User: The target is a helix-turn-helix transcriptional regulator from Candidatus Saccharibacteria.

Target sequence: MTRTAHKRSACPISYSLDLFGDKWTLLIMRDVLLFGRCYFREFARDERIASNILADRLARLESAGLLDKQRDPLQGNQYIYSPTDSSWQLLPLLVELLFWGACADPHAAVSDDYRTTIAQEKDLLKQEIMLAAKTGTFVDYYHNTMGIQG

Starting nanobody, numbered sequentially along the chain: QVQLQESGGGLVQPGGSLRLSCAASGDTGKIVSMGWYRQAPGHQRELVAVKFALLFILYTESVKGRFTISRDNARKMVYLQMNSLKPEDTAVYYCNAGSLSFRGGKLDVYEYWGQGTQVTVSS

Predicted structure:
């Protein structure tokens, strides 16, 4: 059930939760912005999301201006989902969420060196991750420095 | 602006070694990554190695175990130690630096390039 953010409260966080307040929507944005994924079949694969729910979330993100949807010129029966300038504004938020989860979850598959780096060099590490995401090297960054994201 | 100057290229026999150096000058405080690309005649420029300031190093597969990138962040230098050189490593090697800006909600990447240094591996 989608709620109108302004009817529930005037809090900007409450508005954000009306779009992102489920298990899947921010993970779709992670797939797009960090992992460079662009096809329906690539999104949230390990989350066991039903196809109709994934389609609904992608439509909400498109309507919110956070994804562009275009027919694949090479395979005209599928779509490519691309980030927008608005969706790149979320990248710093996703990185902070990643940092918090890596430090707060004792079972997160991250090294002690990585947690120490978050504690000591957070701003520079954030810039590195954002550069890697924007230049398409984050998958290699992730495998070499972070381990399995929990 | 950032200026990059390479040195250390040359002619070497197969199995030999070379060490490339690159100095960054200008507005270097914004540099996040430094690295090396190469371009052989008739080929596209390809990544060889990149080192971020903290943890991340990436090598193209064909040079893993033979090349080592290192960085002196205080002096804004990046180095490429190239061992066990092969004829297919012959190329112009370019120093590269990357920075980013997050202004007004827009994330921009800036890249800087050196003029290149020739590495030739032949008998």
């Amino acid at each position: 059930m989608t709620r109108t953010a302004h009817k529930r409260s005037a809090c900007p966080i409450s508005y954000s939760l009306d779009l992102f307040g489920d298990k899947w929507t921010l993970l779709i944005m992670r797939d797009v912005l960090l992992f460079g994924r662009c096809y329906f079949r690539e999104f949230a694969r390990d989350e066991r999301i039903a196809s109709n729910i994934l389609a609904d979330r992608l439509a909400r993100l498109e309507s919110a201006g956070l994804l562009d949807k275009q027919r694949d010129p090479l395979q005209g029966n599928q779509y490519i989902y691309s980030p927008t300038d608005s969706s790149w504004q979320l990248l710093p938020l996703l990185v902070e969420l990643l940092f918090w989860g890596a430090c707060a979850d004792p079972h997160a598959a991250v090294s002690d060196d990585y947690r120490t780096t978050i504690a000591q060099e957070k701003d520079l590490l954030k810039q590195e991750i954002m550069l890697a995401a924007k230049t398409g090297t984050f998958v290699d960054y992730y495998h070499n420095t972070m381990g399995i994201q929990g | 602006q950032v200026q990059l100057q390479e040195s250390g290229g040359g002619l070497v026999q197969p199995g030999g070694s070379l060490r490339l150096s690159c100095a960054a000058s200008g507005d270097t405080g914004k540099i996040v990554s430094m690295g090396w690309y190469r371009q052989a005649p008739g080929h596209q420029r390809e990544l060889v190695a990149v080192k971020f300031a903290l943890l991340f190093i990436l090598y193209t597969e064909s040079v893993k175990g033979r090349f080592t990138i290192s960085r002196d962040n205080a002096r804004k230098m990046v180095y490429l130690q190239m061992n066990s050189l092969k004829p297919e490593d012959t190329a112009v090697y370019y120093c590269n630096a990357g920075s980013l800006s997050f202004r007004g909600g827009k994330l921009d990447v800036y890249e800087y390039w050196g003029q290149g240094t020739q590495v030739t591996v032949s008998s």

All structures and binding effects here are computed predictions, not measurements.

What happens with F52G and F56L in the binder's CDR2?

Advisor: F52 rests on the target's E128, L131, A132 and Y141, and F56 on its T137, D140, Y141, N144 and T145. The variant is predicted to bind about equally well. G52 only grazes E128 and L56 keeps Y141, but the backbones of binder residues 55 and 56 gain hydrogen bonds to E128, perhaps offsetting the lost rings. The starting design remains the current lead.

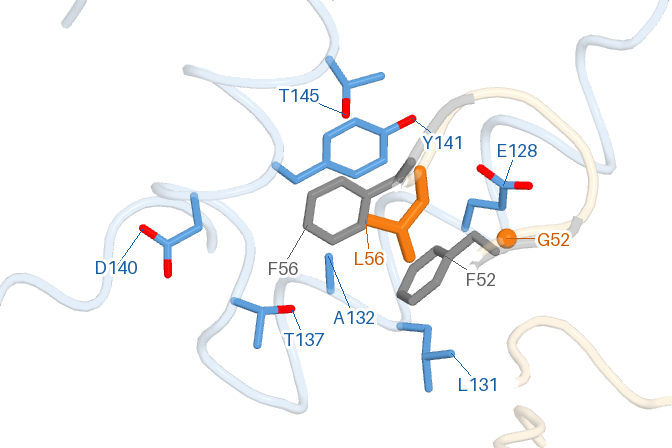
F52G and F56L near target E128, L131 and Y141, with old side chains gray, new ones orange and target residues blue. Throughout, dashed lines are the polar contacts of just the one model drawn; some don't hold up in repeat predictions, and the text doesn't count them.

User: What about F102W in CDR3?

Advisor: F102 lies against the target's Q89 and P92. With tryptophan, the design is predicted to bind better and becomes the current lead. W102 keeps both partners, and its broader ring probably covers this helix surface more fully. Elsewhere, binder K106 reaches target D85, and binder I57 forms a backbone hydrogen bond to target N144.

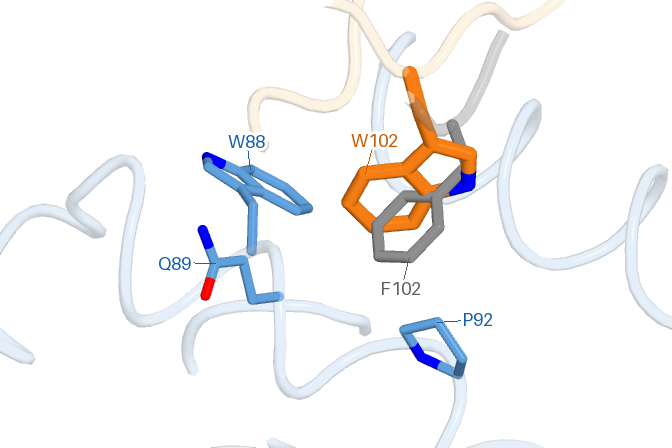
F102W beside target W88, Q89 and P92.

User: And F52I with L55F?

Advisor: F52 touches target E128, L131, A132 and Y141, while L55 touches Y114 and T145. This pair is predicted to bind far worse and is dropped. I52 holds only E128 and L131. F55 adds T117 and L125, but binder A53 loses target L124 and its hydrogen bond to E128. The loop may sit less comfortably, though neither swap can be blamed alone.

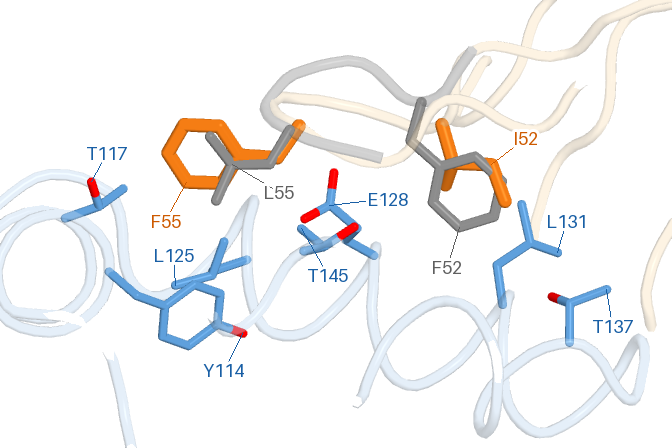
F52I and L55F with target Y114, T117, L125, E128 and L131.

User: How do V32F and S33W in CDR1 fare?

Advisor: V32 meets target Q127, E128 and L131, and S33 just brushes L131. The variant is predicted to bind worse, so the current lead stays. Neither ring finds a new partner, and binder F52 loses target A132 and Y141. The added bulk may displace CDR2.

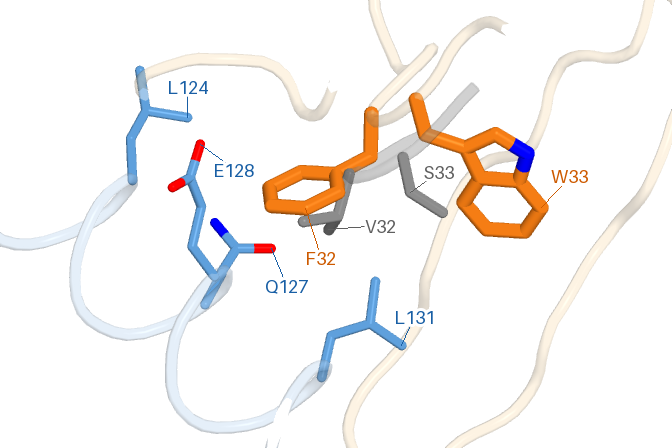
V32F and S33W near target Q127, E128 and L131.

User: What does L55W do?

Advisor: L55 sits against the target's Y114 and T145. Predicted binding is essentially unchanged, and the swap is not kept. W55 retains both and adds T117, while binder I57 loses its hydrogen bond to target N144. There seems to be room for a large ring, but no net reward.

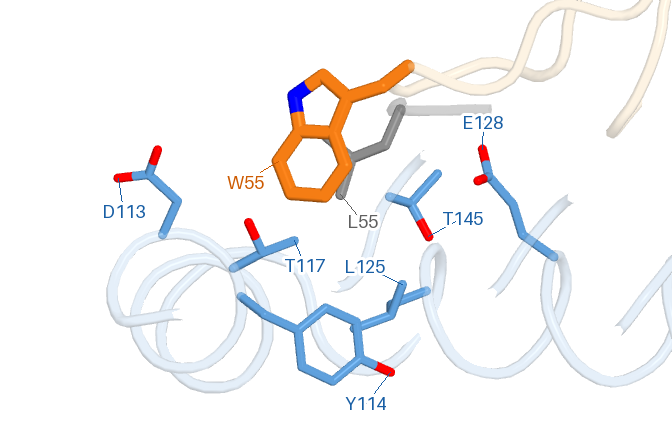
L55W among target Y114, T117 and T145.

User: And L54V next door?

Advisor: L54 contacts target E121, L124, L125 and E128, with a backbone hydrogen bond to E128. Valine is predicted to bind better, giving a new current lead. V54 keeps the first three contacts and that bond, and the backbones of binder L55 and F56 now bond to E128 too. The shorter side chain may let the loop settle around the glutamate, whose carboxylate suits backbone NH groups.

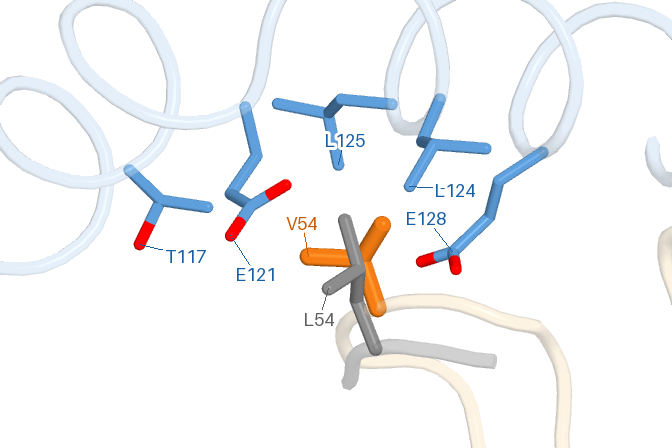
L54V with target E121, L124, L125 and E128.

User: What if F52G is paired with G98L in CDR3?

Advisor: In the current lead, F52 covers target E128, L131 and A132, while G98 hardly reaches L131. The pair is predicted to bind better, and both swaps are carried forward. G52 only skims E128, but L98 now presses on L131, and binder V54 gains target T117. Leucine may take over covering L131 while glycine frees CDR2, though neither swap is tested alone.

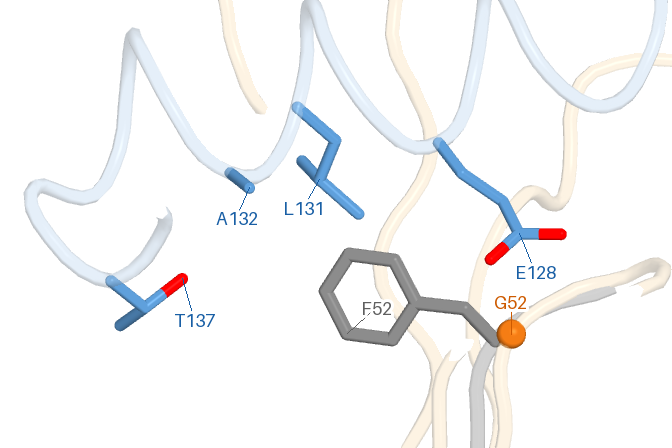
F52G near target E128, L131 and A132.

User: What about V54N?

Advisor: V54 now touches the target's T117, E121, L124 and L125. Asparagine is predicted to bind worse, so valine stays. N54 keeps the two leucines and the backbone bond to E128, but loses T117 and E121. A short polar amide is probably a poor match for this leucine-lined patch.

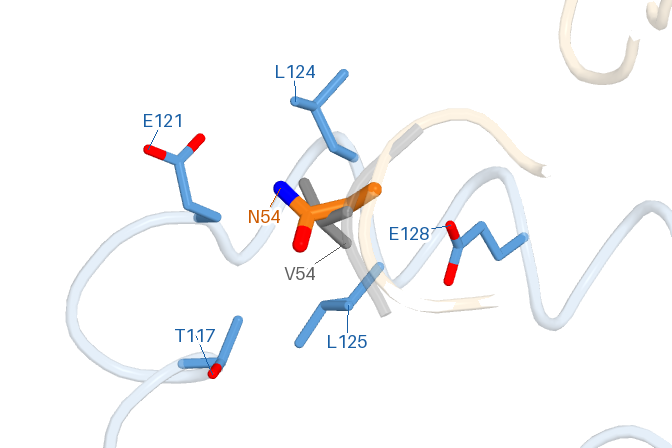
V54N with target T117, E121, L124 and L125.

User: And V54F?

Advisor: It replaces the same valine, lying between target T117, E121, L124 and L125. This variant is also predicted to bind worse and is set aside. F54 loses L125, and binder K106 loses its salt bridge to target D85. The rigid ring may fit awkwardly, suggesting that hydrophobicity alone is not enough.

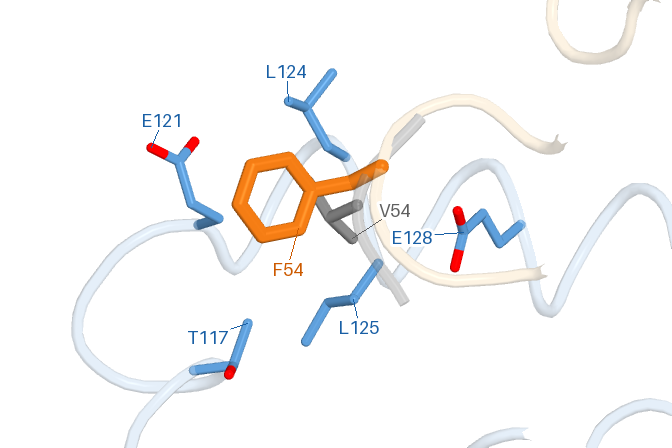
V54F with target T117, E121, L124 and L125.

User: How does S33H do?

Advisor: S33 makes only glancing contact with target L131. With histidine, the design is predicted to bind worse, and serine stays. H33 does lean on L131, but binder V54 loses target L125 and binder F56 no longer rests against E128. The new contact may come at the cost of CDR2's fit.

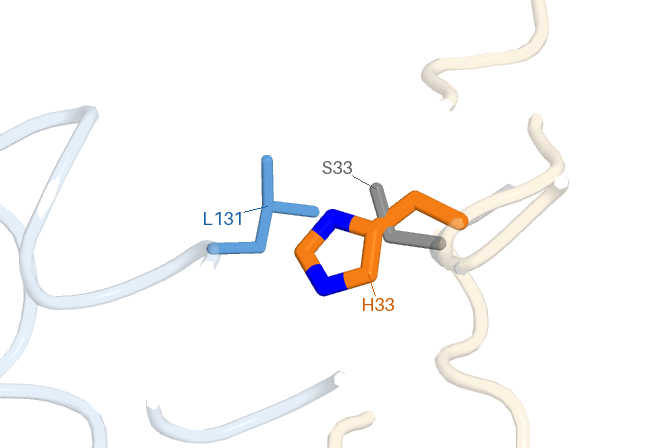
S33H beside target L131.

User: What about L55N with W102V?

Advisor: L55 lies on target Y114 and L125, and W102 now spans W88, Q89, P92 and M130. Together the swaps are predicted to bind worse, so neither is kept. N55 preserves the backbone bond to E128 but trades its partners for T145, and V102 has no stable contact. Both remove nonpolar surface, so either could account for the decline.

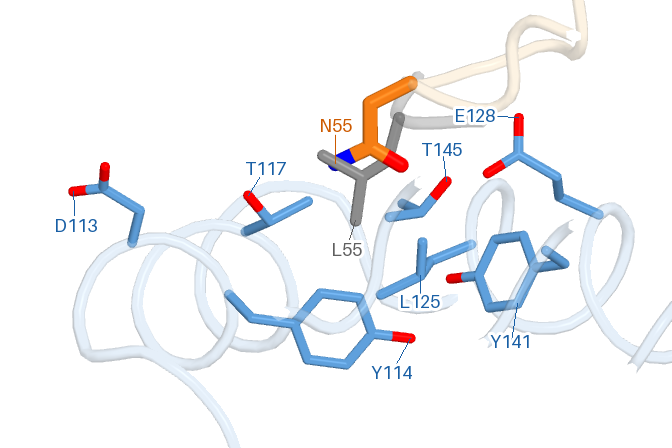
L55N near target Y114, L125, E128 and T145.

User: And L100P with L107F in CDR3?

Advisor: L100 covers target M130 and L131. L107 touches M130 and makes a backbone hydrogen bond to K134. The variant is predicted to bind worse and is discarded. F107 adds W88 and L91, but P100 merely grazes Q127, and binder W102 loses target M130. Uncovering that hydrophobic stretch, or stiffening the loop, may outweigh the ring's gains.

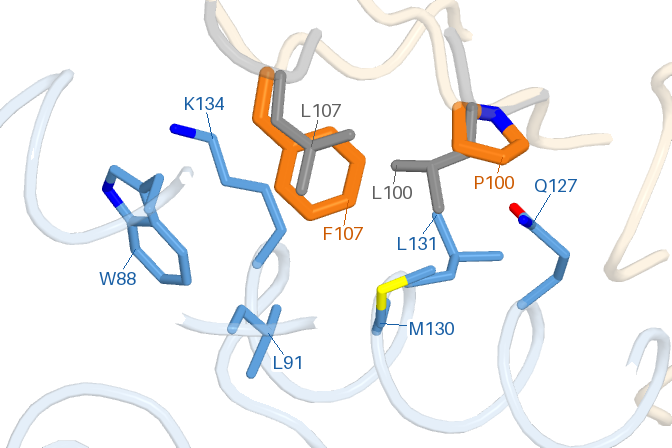
L100P and L107F around target W88, L91, M130, L131 and K134.

User: What happens with V32Y and L100D?

Advisor: V32 rests on target Q127, E128 and L131, and L100 on M130 and L131. This combination is predicted to bind far worse and is rejected. No reliable bound arrangement emerges, so contacts cannot explain it. A charge against methionine and leucine is plausibly costly, and tyrosine may crowd the site.

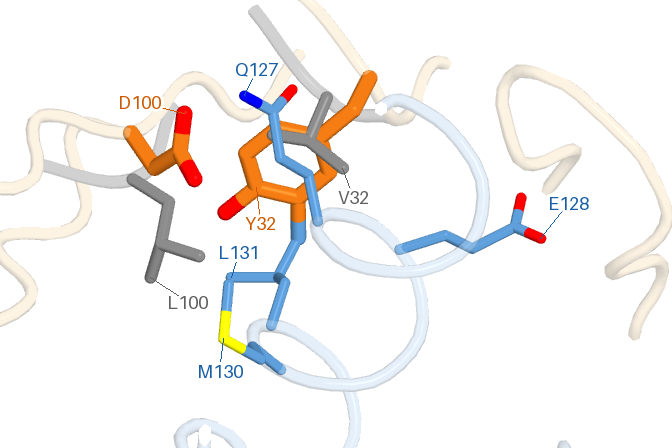
V32Y and L100D with target Q127, E128, M130 and L131.

User: What about I57M in CDR2?

Advisor: I57 engages the target through a backbone hydrogen bond to T145. Methionine is predicted to bind much the same, and the current lead stands. M57 lacks that bond and only brushes Y141, suggesting that this position contributes little.

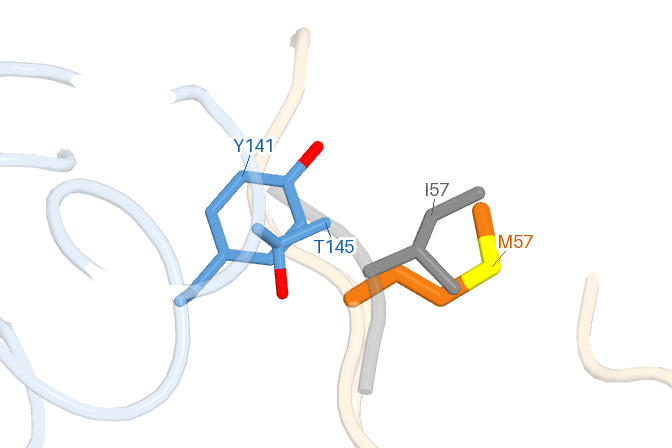
I57M near target Y141 and T145.

User: And A53V?

Advisor: A53 touches the target's L124. The predictions show no real change in binding, so alanine stays. V53 keeps L124 and adds both contact and a backbone hydrogen bond with E128. The contacts don't explain why this brings no benefit.

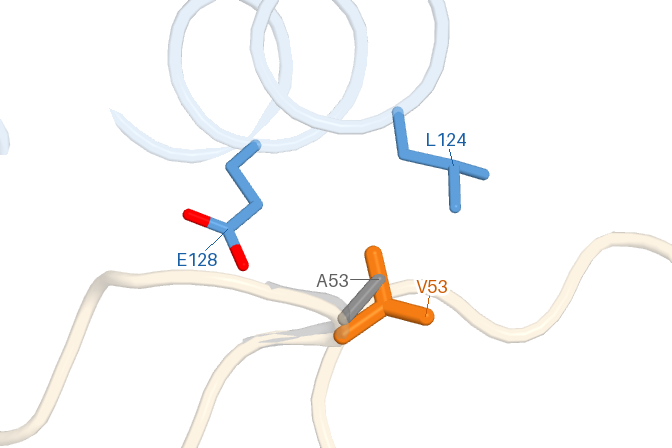
A53V beside target L124 and E128.

User: What do S33G and G52P do together?

Advisor: S33 lightly touches target L131, and G52 does the same with E128. The pair is predicted to bind far worse and is not kept. G33 still grazes L131 and P52 reaches Y141, but binder L55 loses target Y114, and binder F56 loses its bond to E128. Proline's restricted backbone may distort CDR2, although the loss of serine could also matter.

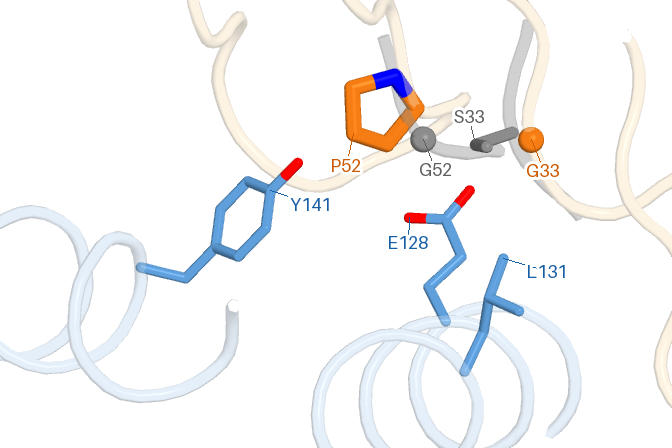
S33G and G52P near target E128, L131 and Y141.

User: And F56P with L58S?

Advisor: F56 nestles among target E128, I129, A132, F138, Y141 and M146, while L58 lies on D140 and N144. The variant is predicted to bind about as well, leaving the current lead in place. P56 barely reaches T145, and S58 barely reaches N144. Binder I57 gains target Y141 and a hydrogen bond to N144, but that hardly explains why so much lost contact is tolerated.

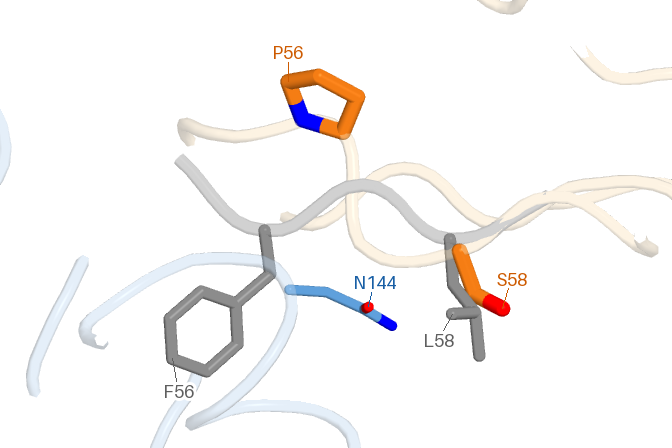
F56P and L58S near target N144, with the old binder laid onto the new pose.

User: What about V54K?

Advisor: V54 contacts target T117, E121, L124 and L125. Predicted binding holds level with lysine, and valine is retained. K54 keeps all those partners and the backbone bond to E128. Its flexible carbon chain can probably lie along the leucines with its charge near E121, preserving coverage that asparagine and phenylalanine lose.

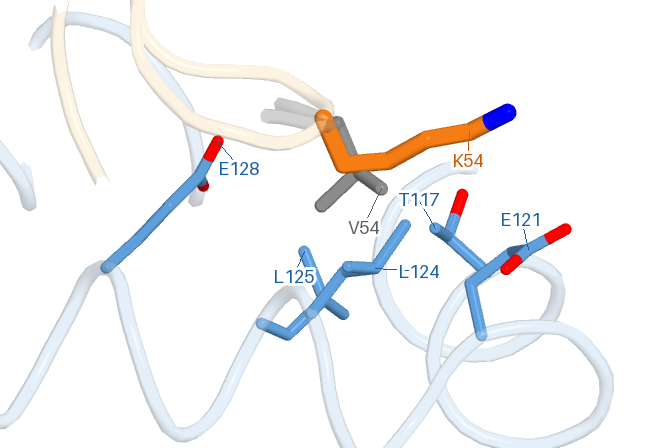
V54K with target T117, E121, L124, L125 and E128.

User: Which design is best overall, and what does this target want?

Advisor: The best carries F52G, L54V, G98L and F102W, and is predicted to bind far better than the start.

Final sequence: QVQLQESGGGLVQPGGSLRLSCAASGDTGKIVSMGWYRQAPGHQRELVAVKGAVLFILYTESVKGRFTISRDNARKMVYLQMNSLKPEDTAVYYCNALSLSWRGGKLDVYEYWGQGTQVTVSS

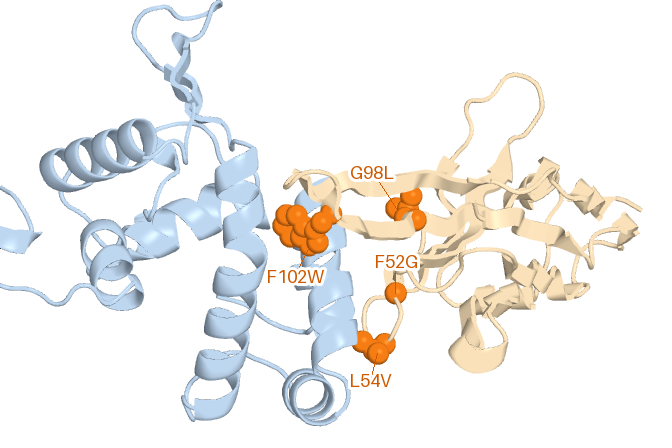
The final complex, with the target pale blue, the binder pale orange and side chains that differ from the start as orange spheres.

The predictions favor a binder centered on the target helix from L124 to K134. The backbone of binder residues 54 to 56 hydrogen-bonds to target E128. Position 54 does best with compact valine or flexible lysine against target L124 and L125, and less well with leucine, asparagine or phenylalanine.

Around target M130 and L131, the favored design places nonpolar binder residues: V32, L100, V109 and L98, the last introduced together with G52. A broad tryptophan at binder position 102 suits target W88, Q89 and P92, while binder K106 pairs with target D85. Binder positions 53 and 55 to 58 appear more forgiving, and extra contacts there need not help.

The predictions argue against bulky rings at binder positions 32 and 33, isoleucine or proline at 52, proline or aspartate at 100, and shrinking 102. Apart from histidine at 33, those warnings come from paired swaps, so the blame on any single residue remains uncertain.